# Substitutions in a minibinder against a putative pre-16S rRNA nuclease

The surface covered by this 64-residue minibinder comprises two strands of the target, the short helical turn between them, and the end of a neighbouring helix. It mixes exposed backbone with aromatic and charged side chains. The target is a putative pre-16S rRNA nuclease from Gammaproteobacteria.

Target sequence: MRTFTYLAFDFGTQKMGVAIGRQYLRQAQAVEDIRCPGQKPDWTRIDQLLEDWEANALVVGLPINMDGSDNTVTKMARKFGDQLRGRYNLPVHMVDERLTSRAARHALQDAGVASARIRRRGVDKYAACEILQTYLNQLDKP

Starting binder: NPEPFDNRFQFFPLDRAMKRYKRAGASREEALAKALAEFSDEERRFIEANPEQIELVMDEVMSA

A model of the two together, with the target as the first chain:
């Protein structure tokens, strides 16, 4: 049996962060940020990334409000997950973003640490890493 | 802890490089040596400091 190779997304309407990881390595790795002109996924680039990395499963962050309610972006992230599933016929796992290390990083930014650049241009891929790492950490037990 | 998700401190690039050399016919030790030659000195030092992870990658990539 082959281990999974996950391509993971920090979904956004203007841009998405992308990460990759092999299941057996239990490590997320940053890949790139991709732009979404017209608020549409760049399917050509996603095709290339899946092929280049030989990914066989997908992970999408689900940006639920902290109180557990959906917002507009939550609904669009669910739609993106459905589009991935329909287009590629691969497993797609949604990850509750409240479970990620992002909350801890936001607290450090409030403390004035130089990590403020985490959410600047070119850094969404690290949010995708946090999403994927959260998913990989959940796979420890059968 | 080091900065999480720093690509210089990851093992998937070793997995990918060794897979390419395996597909080209390299033996286990040959694939490792050729893959390591692709990394910068800093990346190579990190990889070589973690022999347990090297063995994990070699076992996964080179298994039948």

All structures and effects described here come from computation rather than experiment. Substitutions are made in the binder, and each design is compared with the working design, the best up to that point.

## E3Q/R16V

The binder's Glu3 has no steady partner, while Arg16 lies against target Trp53 and hydrogen-bonds to the Asp52 backbone. For the E3Q/R16V variant, predicted affinity relative to the starting design falls sharply. No reliable complex emerges, perhaps because valine is short and cannot make that bond.

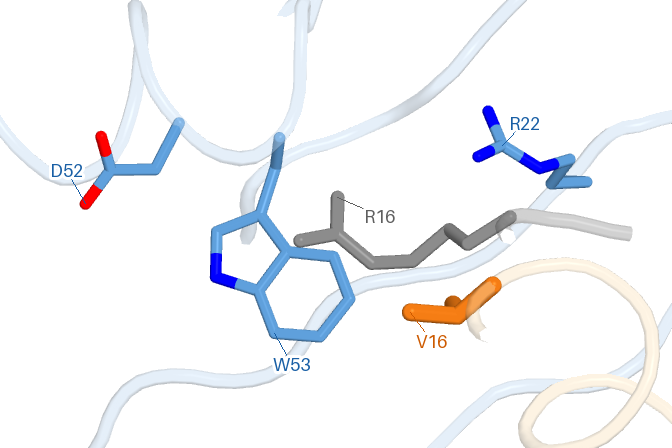
R16V beside target Arg22, Asp52 and Trp53, with the old side chain gray, the new one orange and target residues blue. Dashes in these pictures mark polar contacts in a single prediction; the text follows the consensus of the predictions, so the two can differ.

## R16E/R23K

Arg16 is replaced together with Arg23, which forms a salt bridge with target Glu54. Were the binder to take on R16E/R23K, the expected result would be a large loss of binding. Its placement becomes uncertain. Lysine preserves the charge, but glutamate may be unwelcome near the acidic Asp52 and Glu54.

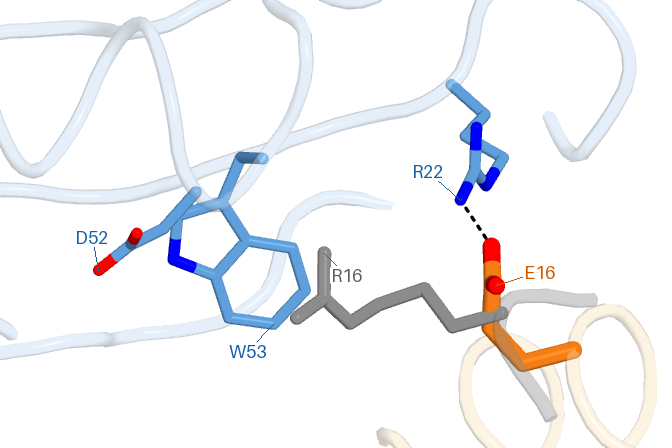
R16E with target Arg22, Asp52 and Trp53.

## K19N/L56F

The binder's Lys19 sits near the like-charged target Arg22, and Leu56 rests against target Tyr24. Put simply, K19N/L56F is predicted to make this binder stick much less tightly. No dependable arrangement is found, so any relief of repulsion may be outweighed by crowding at Tyr24.

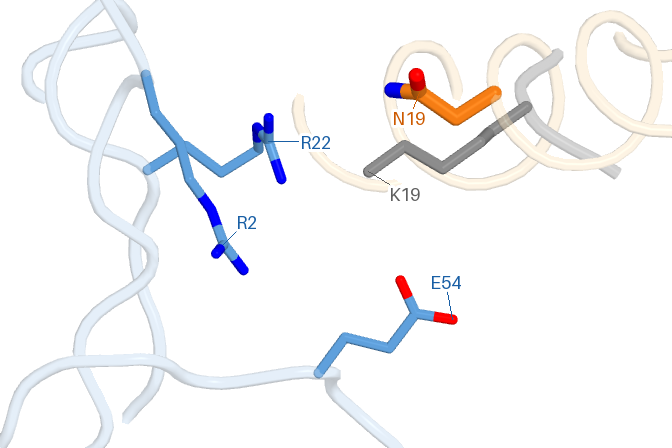
K19N with target Arg2, Arg22 and Glu54.

## N7D/R23Q

Asn7, in the binder's opening loop, touches target Gln29 and hydrogen-bonds to the Ala30 backbone; Arg23 pairs with target Glu54. If the binder is given N7D/R23Q, it is expected to bind worse. The complex is poorly defined, possibly because aspartate lacks asparagine's hydrogen-bond donor and glutamine lacks arginine's charge.

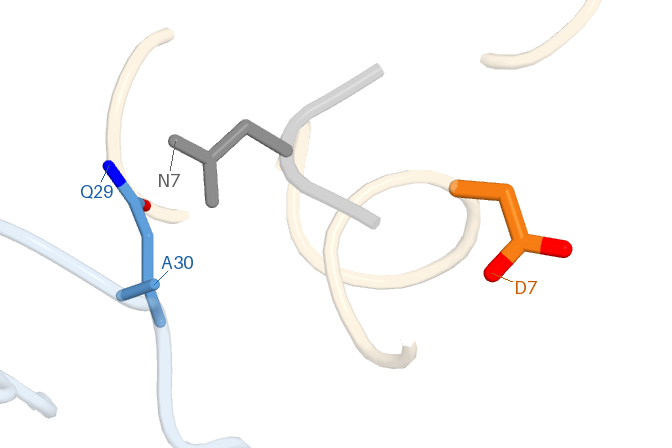
N7D, laid onto the earlier design's pose, with target Gln29 and Ala30.

## F12I/E60L

Phe12, on the binder's first helix, nestles among target Thr5, Ile20, Gly21, Arg22, Leu25 and Trp53. Glu60, on the fourth, touches target Tyr24 and pairs with Arg22. For the F12I/E60L variant, computed affinity falls.

Ile12 gives up Thr5 and Leu25 but reaches target Gln27, Ala28 and Gln29, while Leu60 meets target Met1 and Tyr24. These contacts may not repay the lost salt bridge and the loosening of the binder's Phe5 and Gln10.

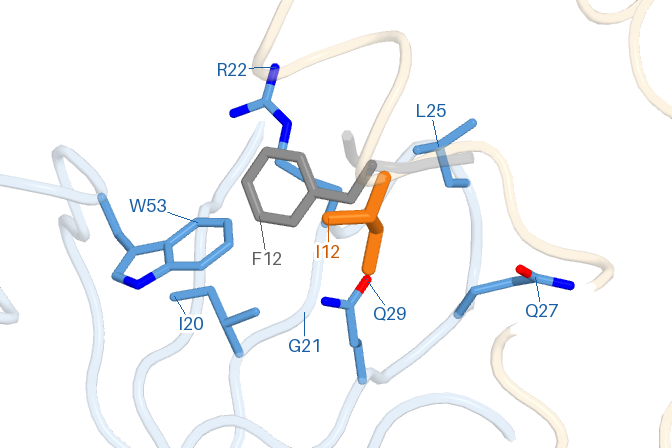
F12I with target Ile20, Gly21, Arg22, Leu25, Gln27, Gln29 and Trp53.

## N7E/Q10L

The binder's Asn7 and Gln10 flank target Gln29 and hydrogen-bond to the backbone of Ala30 and Ala28, respectively. Were the binder to take on N7E/Q10L, the predicted result would be a severe loss of binding. The position of the binder is unresolved, plausibly because neither new side chain can donate a hydrogen bond to the strand.

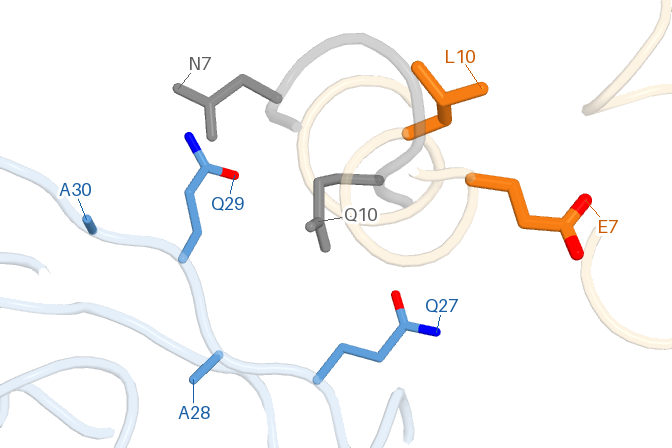
Q10L and N7E with target Gln27, Ala28, Gln29 and Ala30.

## R23P/E60K

The binder's Arg23 and Glu60 form salt bridges with target Glu54 and Arg22, respectively. R23P/E60K is modelled as making the binder stick far less tightly. No trustworthy complex results. Proline may distort the first helix, and lysine would bring positive charge toward Arg22.

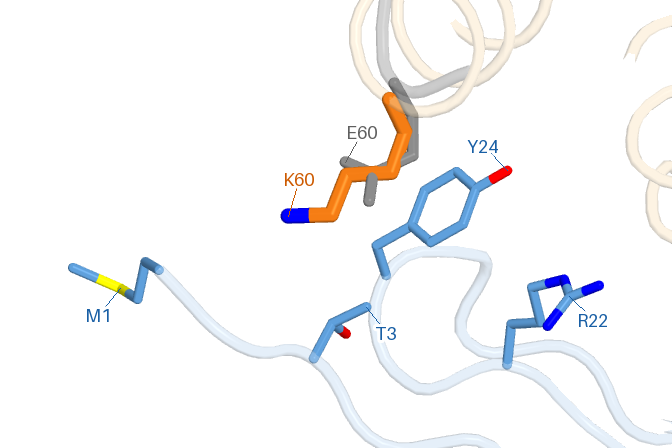
E60K with target Met1, Thr3, Arg22 and Tyr24.

## F12Y/V57I

Phe12 occupies the hollow between target Ile20 and Trp53, while Val57 only grazes target Tyr24 and Leu25. Given F12Y/V57I, the binder is expected to bind much worse. It finds no settled position, perhaps because the hollow cannot accommodate a hydroxyl, although the larger Ile57 may contribute.

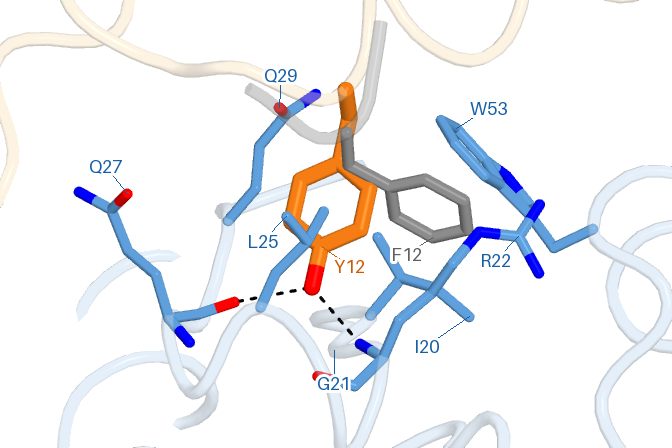
F12Y with target Ile20, Gly21, Arg22, Leu25, Gln27, Gln29 and Trp53.

## Q10N/F11L

The binder's Gln10 touches target Gln29 and bonds to the Ala28 backbone. Phe11 covers target Leu25 and makes a backbone hydrogen bond to Gln27. For the Q10N/F11L variant, predicted affinity falls steeply. The complex cannot be modelled with confidence. Asparagine retains an amide, so the missing aromatic ring is a plausible, unproven cause.

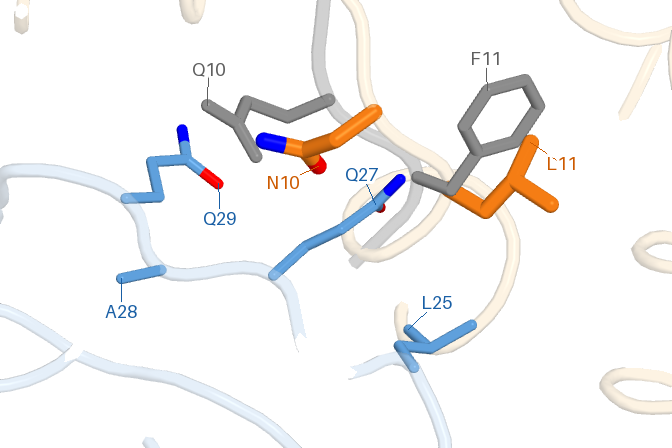
Q10N and F11L with target Leu25, Gln27, Ala28 and Gln29.

## F12I/E60Y

Phe12 fills the hollow beside target Trp53, and Glu60 engages target Arg22 and Tyr24. Were the binder to take on F12I/E60Y, the computed result would be an improvement in binding. This becomes the working design.

Ile12 contacts target Gly21, Arg22, Ala28, Gln29 and Trp53, and Tyr60 lies against target Thr3 and Tyr24. The binder's Lys19 gains a salt bridge with Glu54 and Val57 closes on Tyr24, although Phe5 loses contacts. Comparison with F12I/E60L isolates an advantage of tyrosine over leucine, probably because its broad ring suits the surface beside Tyr24. Whether Ile12 itself helps is unknown.

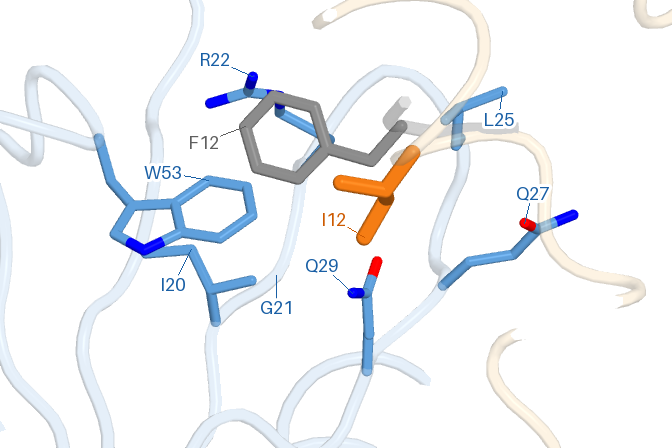
F12I with target Ile20, Gly21, Arg22, Leu25, Gln27, Gln29 and Trp53.

## I12Q/L56Y

The binder's Ile12 sits between the target's strands and Trp53, and Leu56 touches target Tyr24. Put simply, I12Q/L56Y is predicted to loosen binding greatly. No reliable arrangement appears. Burying a polar amide may be costly, and a ring at 56 may crowd Tyr24, as suspected for L56F.

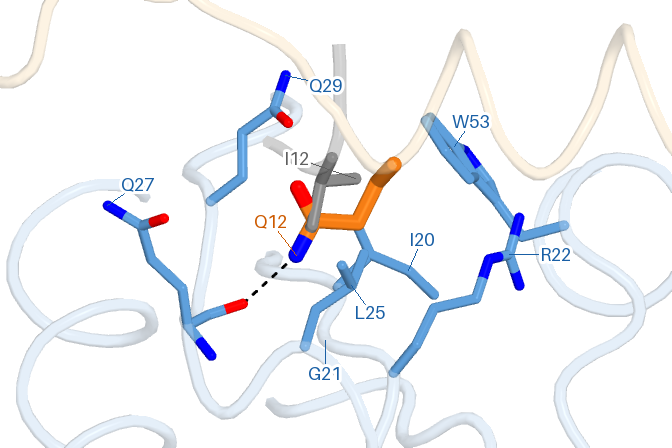
I12Q with target Ile20, Gly21, Arg22, Leu25, Gln27, Gln29 and Trp53.

## N7T/R16N

Asn7 contacts target Gln29 and the Ala30 backbone. In the working design, Arg16 forms a salt bridge with target Asp52 and leans on Trp53. If the binder is given N7T/R16N, it is expected to bind far worse.

Thr7 merely brushes Gln29. Asn16 keeps Trp53 but exchanges Asp52 for a hydrogen bond to target Arg22, and the binder's Val57 leaves Tyr24. The loss may reflect weaker anchoring at several points.

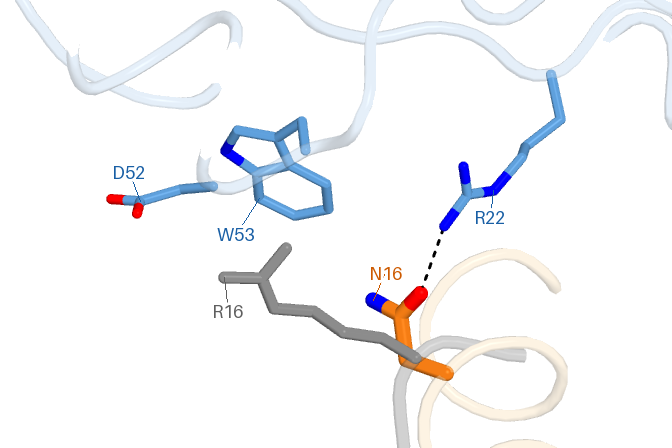
R16N with target Arg22, Asp52 and Trp53.

## I12L/R23G

The binder's Ile12 lines the hollow beside target Trp53, and Arg23 pairs with target Glu54. For the I12L/R23G variant, modelled affinity drops markedly. The binding mode is uncertain. Glycine removes a salt bridge and tends to destabilize helices, so leucine need not be responsible.

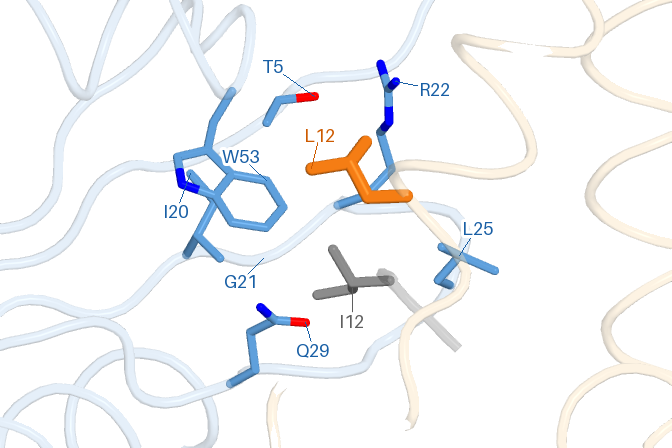
I12L with target Thr5, Ile20, Gly21, Arg22, Leu25, Gln29 and Trp53.

## Q10F/P13V

The binder's Gln10 bonds to the backbone of target Ala28, and both it and Pro13 touch target Gln29. With Q10F/P13V, the predicted result is a large loss of binding.

Phe10 finds no lasting partner, Val13 scarcely reaches Gln29, and the binder shifts. Its Arg8 and Phe9 gain contacts, but Asn7 and Phe11 lose their hydrogen bonds to the strand, suggesting that greasy contact replaces these bonds poorly.

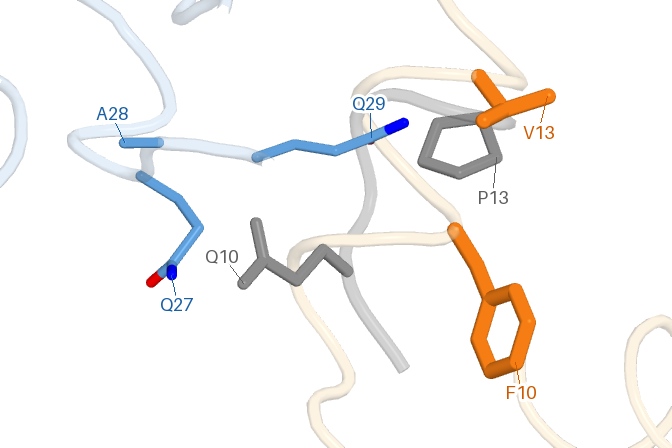
Q10F and P13V with target Gln27, Ala28 and Gln29.

## Q10M/R16E

Gln10 holds target Ala28 and Gln29, while Arg16 engages target Asp52 and Trp53. Put simply, Q10M/R16E is predicted to make this binder stick less tightly.

Glu16 stays against Trp53 and pairs with target Arg22 instead. Met10 makes no steady contact, the binder moves, and its Asn7 releases the strand. As with Q10F, losing the amide may unfasten the loop.

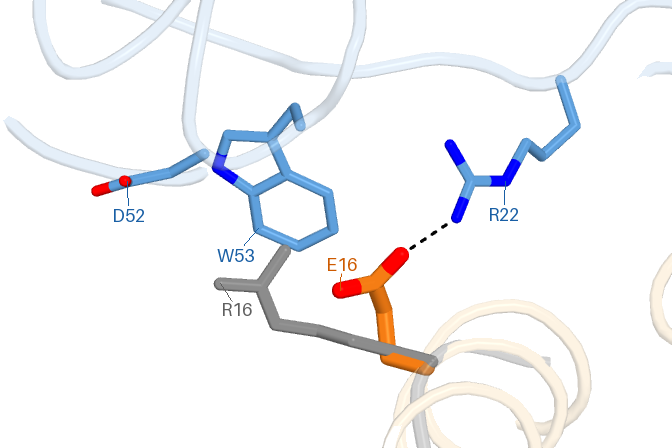
R16E with target Arg22, Asp52 and Trp53.

## R16H/K19R

Arg16 contacts target Asp52 and Trp53, and Lys19 pairs with target Glu54 close to Arg22. If the binder is given R16H/K19R, it is expected to bind better. Both substitutions enter the working design.

His16 hydrogen-bonds to Asp52 and rests against Trp53. Arg19 keeps the salt bridge and now lies against Arg22, as does the binder's Asp15, although Ile12 leaves Arg22 and Asn7 loses its Ala30 bond. Flat imidazole and guanidinium groups may fit this patch well, but their contributions cannot be separated.

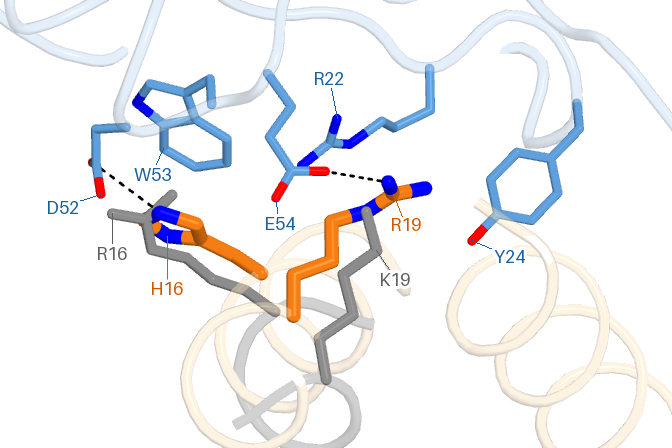
R16H and K19R with target Arg22, Tyr24, Asp52, Trp53 and Glu54.

## Q10N/F46A

Gln10 now touches target Gln27 and bonds to the Ala28 backbone, whereas Phe46, on the binder's third helix, has no steady target contact. For the Q10N/F46A variant, predicted affinity rises, and both substitutions join the working design.

Asn10 preserves the Ala28 bond and Ala46 stays clear of the target. The binder's Phe9 gains a backbone hydrogen bond to Gln27, while His16 loses its bond to Asp52. The shorter amide may draw the loop closer, though an indirect effect of Ala46 is possible. Asn10 is thus tolerated here, adding to the suspicion that F11L caused the earlier loss.

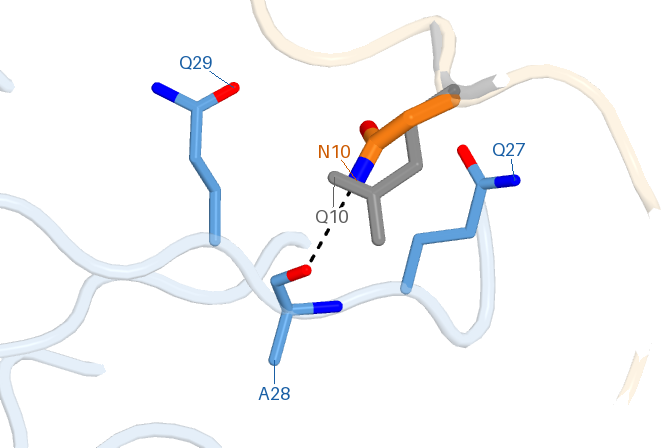
Q10N with target Gln27, Ala28 and Gln29.

## R8L/Y60E

The binder's Arg8 touches target Gln27 and hydrogen-bonds to the backbone of Leu25 and Arg26. Tyr60 covers target Met1, Thr3 and Tyr24. Were the binder to take on R8L/Y60E, the expected result would be a loss of binding.

Leu8 has no steady partner. Glu60 touches Tyr24 and bonds to Thr3, but loses Met1 and does not recover the Arg22 salt bridge. Both the missing backbone bonds and the missing ring may matter.

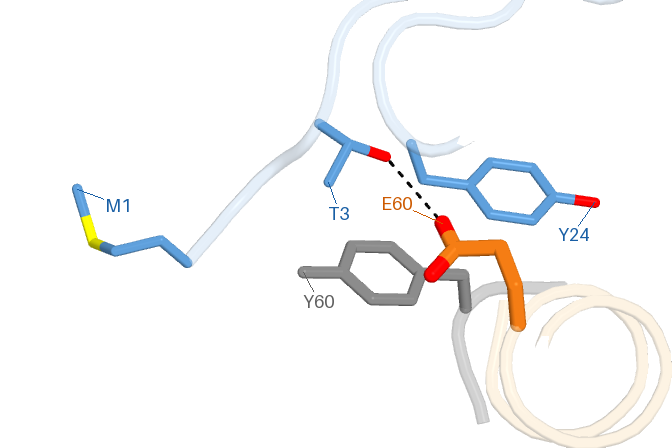
Y60E with target Met1, Thr3 and Tyr24.

## H16D/R19W

His16 rests on target Trp53, and Arg19 lies along target Arg22 while pairing with Glu54. H16D/R19W is predicted to make this binder stick much less tightly.

Asp16 still touches Trp53, but Trp19 hardly reaches Arg22 and the salt bridge disappears. The binder's Ile12 also leaves Trp53. Removing a positive charge and adding a negative one probably suits this acidic helix end poorly.

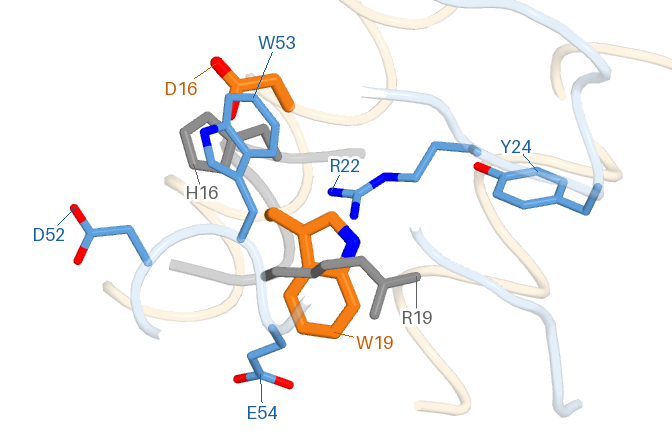
R19W and H16D with target Arg22, Tyr24, Asp52, Trp53 and Glu54.

## What the target wants from a binder

The best design overall carries Q10N/F12I/R16H/K19R/F46A/E60Y. Its interface is modelled with confidence, and its predicted binding far exceeds that of the starting design.

Final binder: NPEPFDNRFNFIPLDHAMRRYKRAGASREEALAKALAEFSDEERRAIEANPEQIELVMDYVMSA

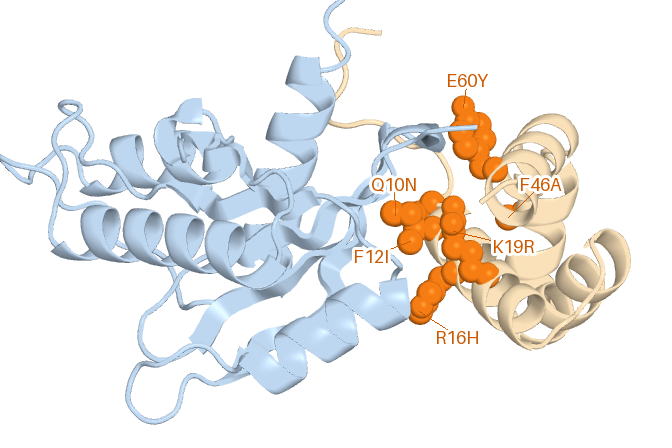
The final complex, with the target pale blue, the binder pale orange and side chains that differ from the start as orange spheres.

Along target residues Leu25 to Ala28, the predictions favor hydrogen bonds to the backbone, supplied by the binder's Arg8, an amide at position 10, and the main chain of Phe9 and Phe11. They also favor nonpolar contact: Phe11 over target Leu25, Ile12 beside Trp53, and Pro13 against Gln29. Around target Tyr24, the preferred binder residues are Leu56 and Tyr60, the latter also reaching Met1 and Thr3.

In the charged patch, the predictions favor a flat side chain such as His16 against target Trp53, arginines at binder positions 19 and 23 facing Glu54, and the binder's Asp15, never varied, pairing with Arg22.

They disfavor designs with hydrophobic residues at binder positions 8 or 10, polar groups at 12, acids at 16, aromatic rings at 56, or replacements for Arg23. Because substitutions are tested in pairs, these preferences remain inferences, and only the advantage of tyrosine over leucine at position 60 is isolated.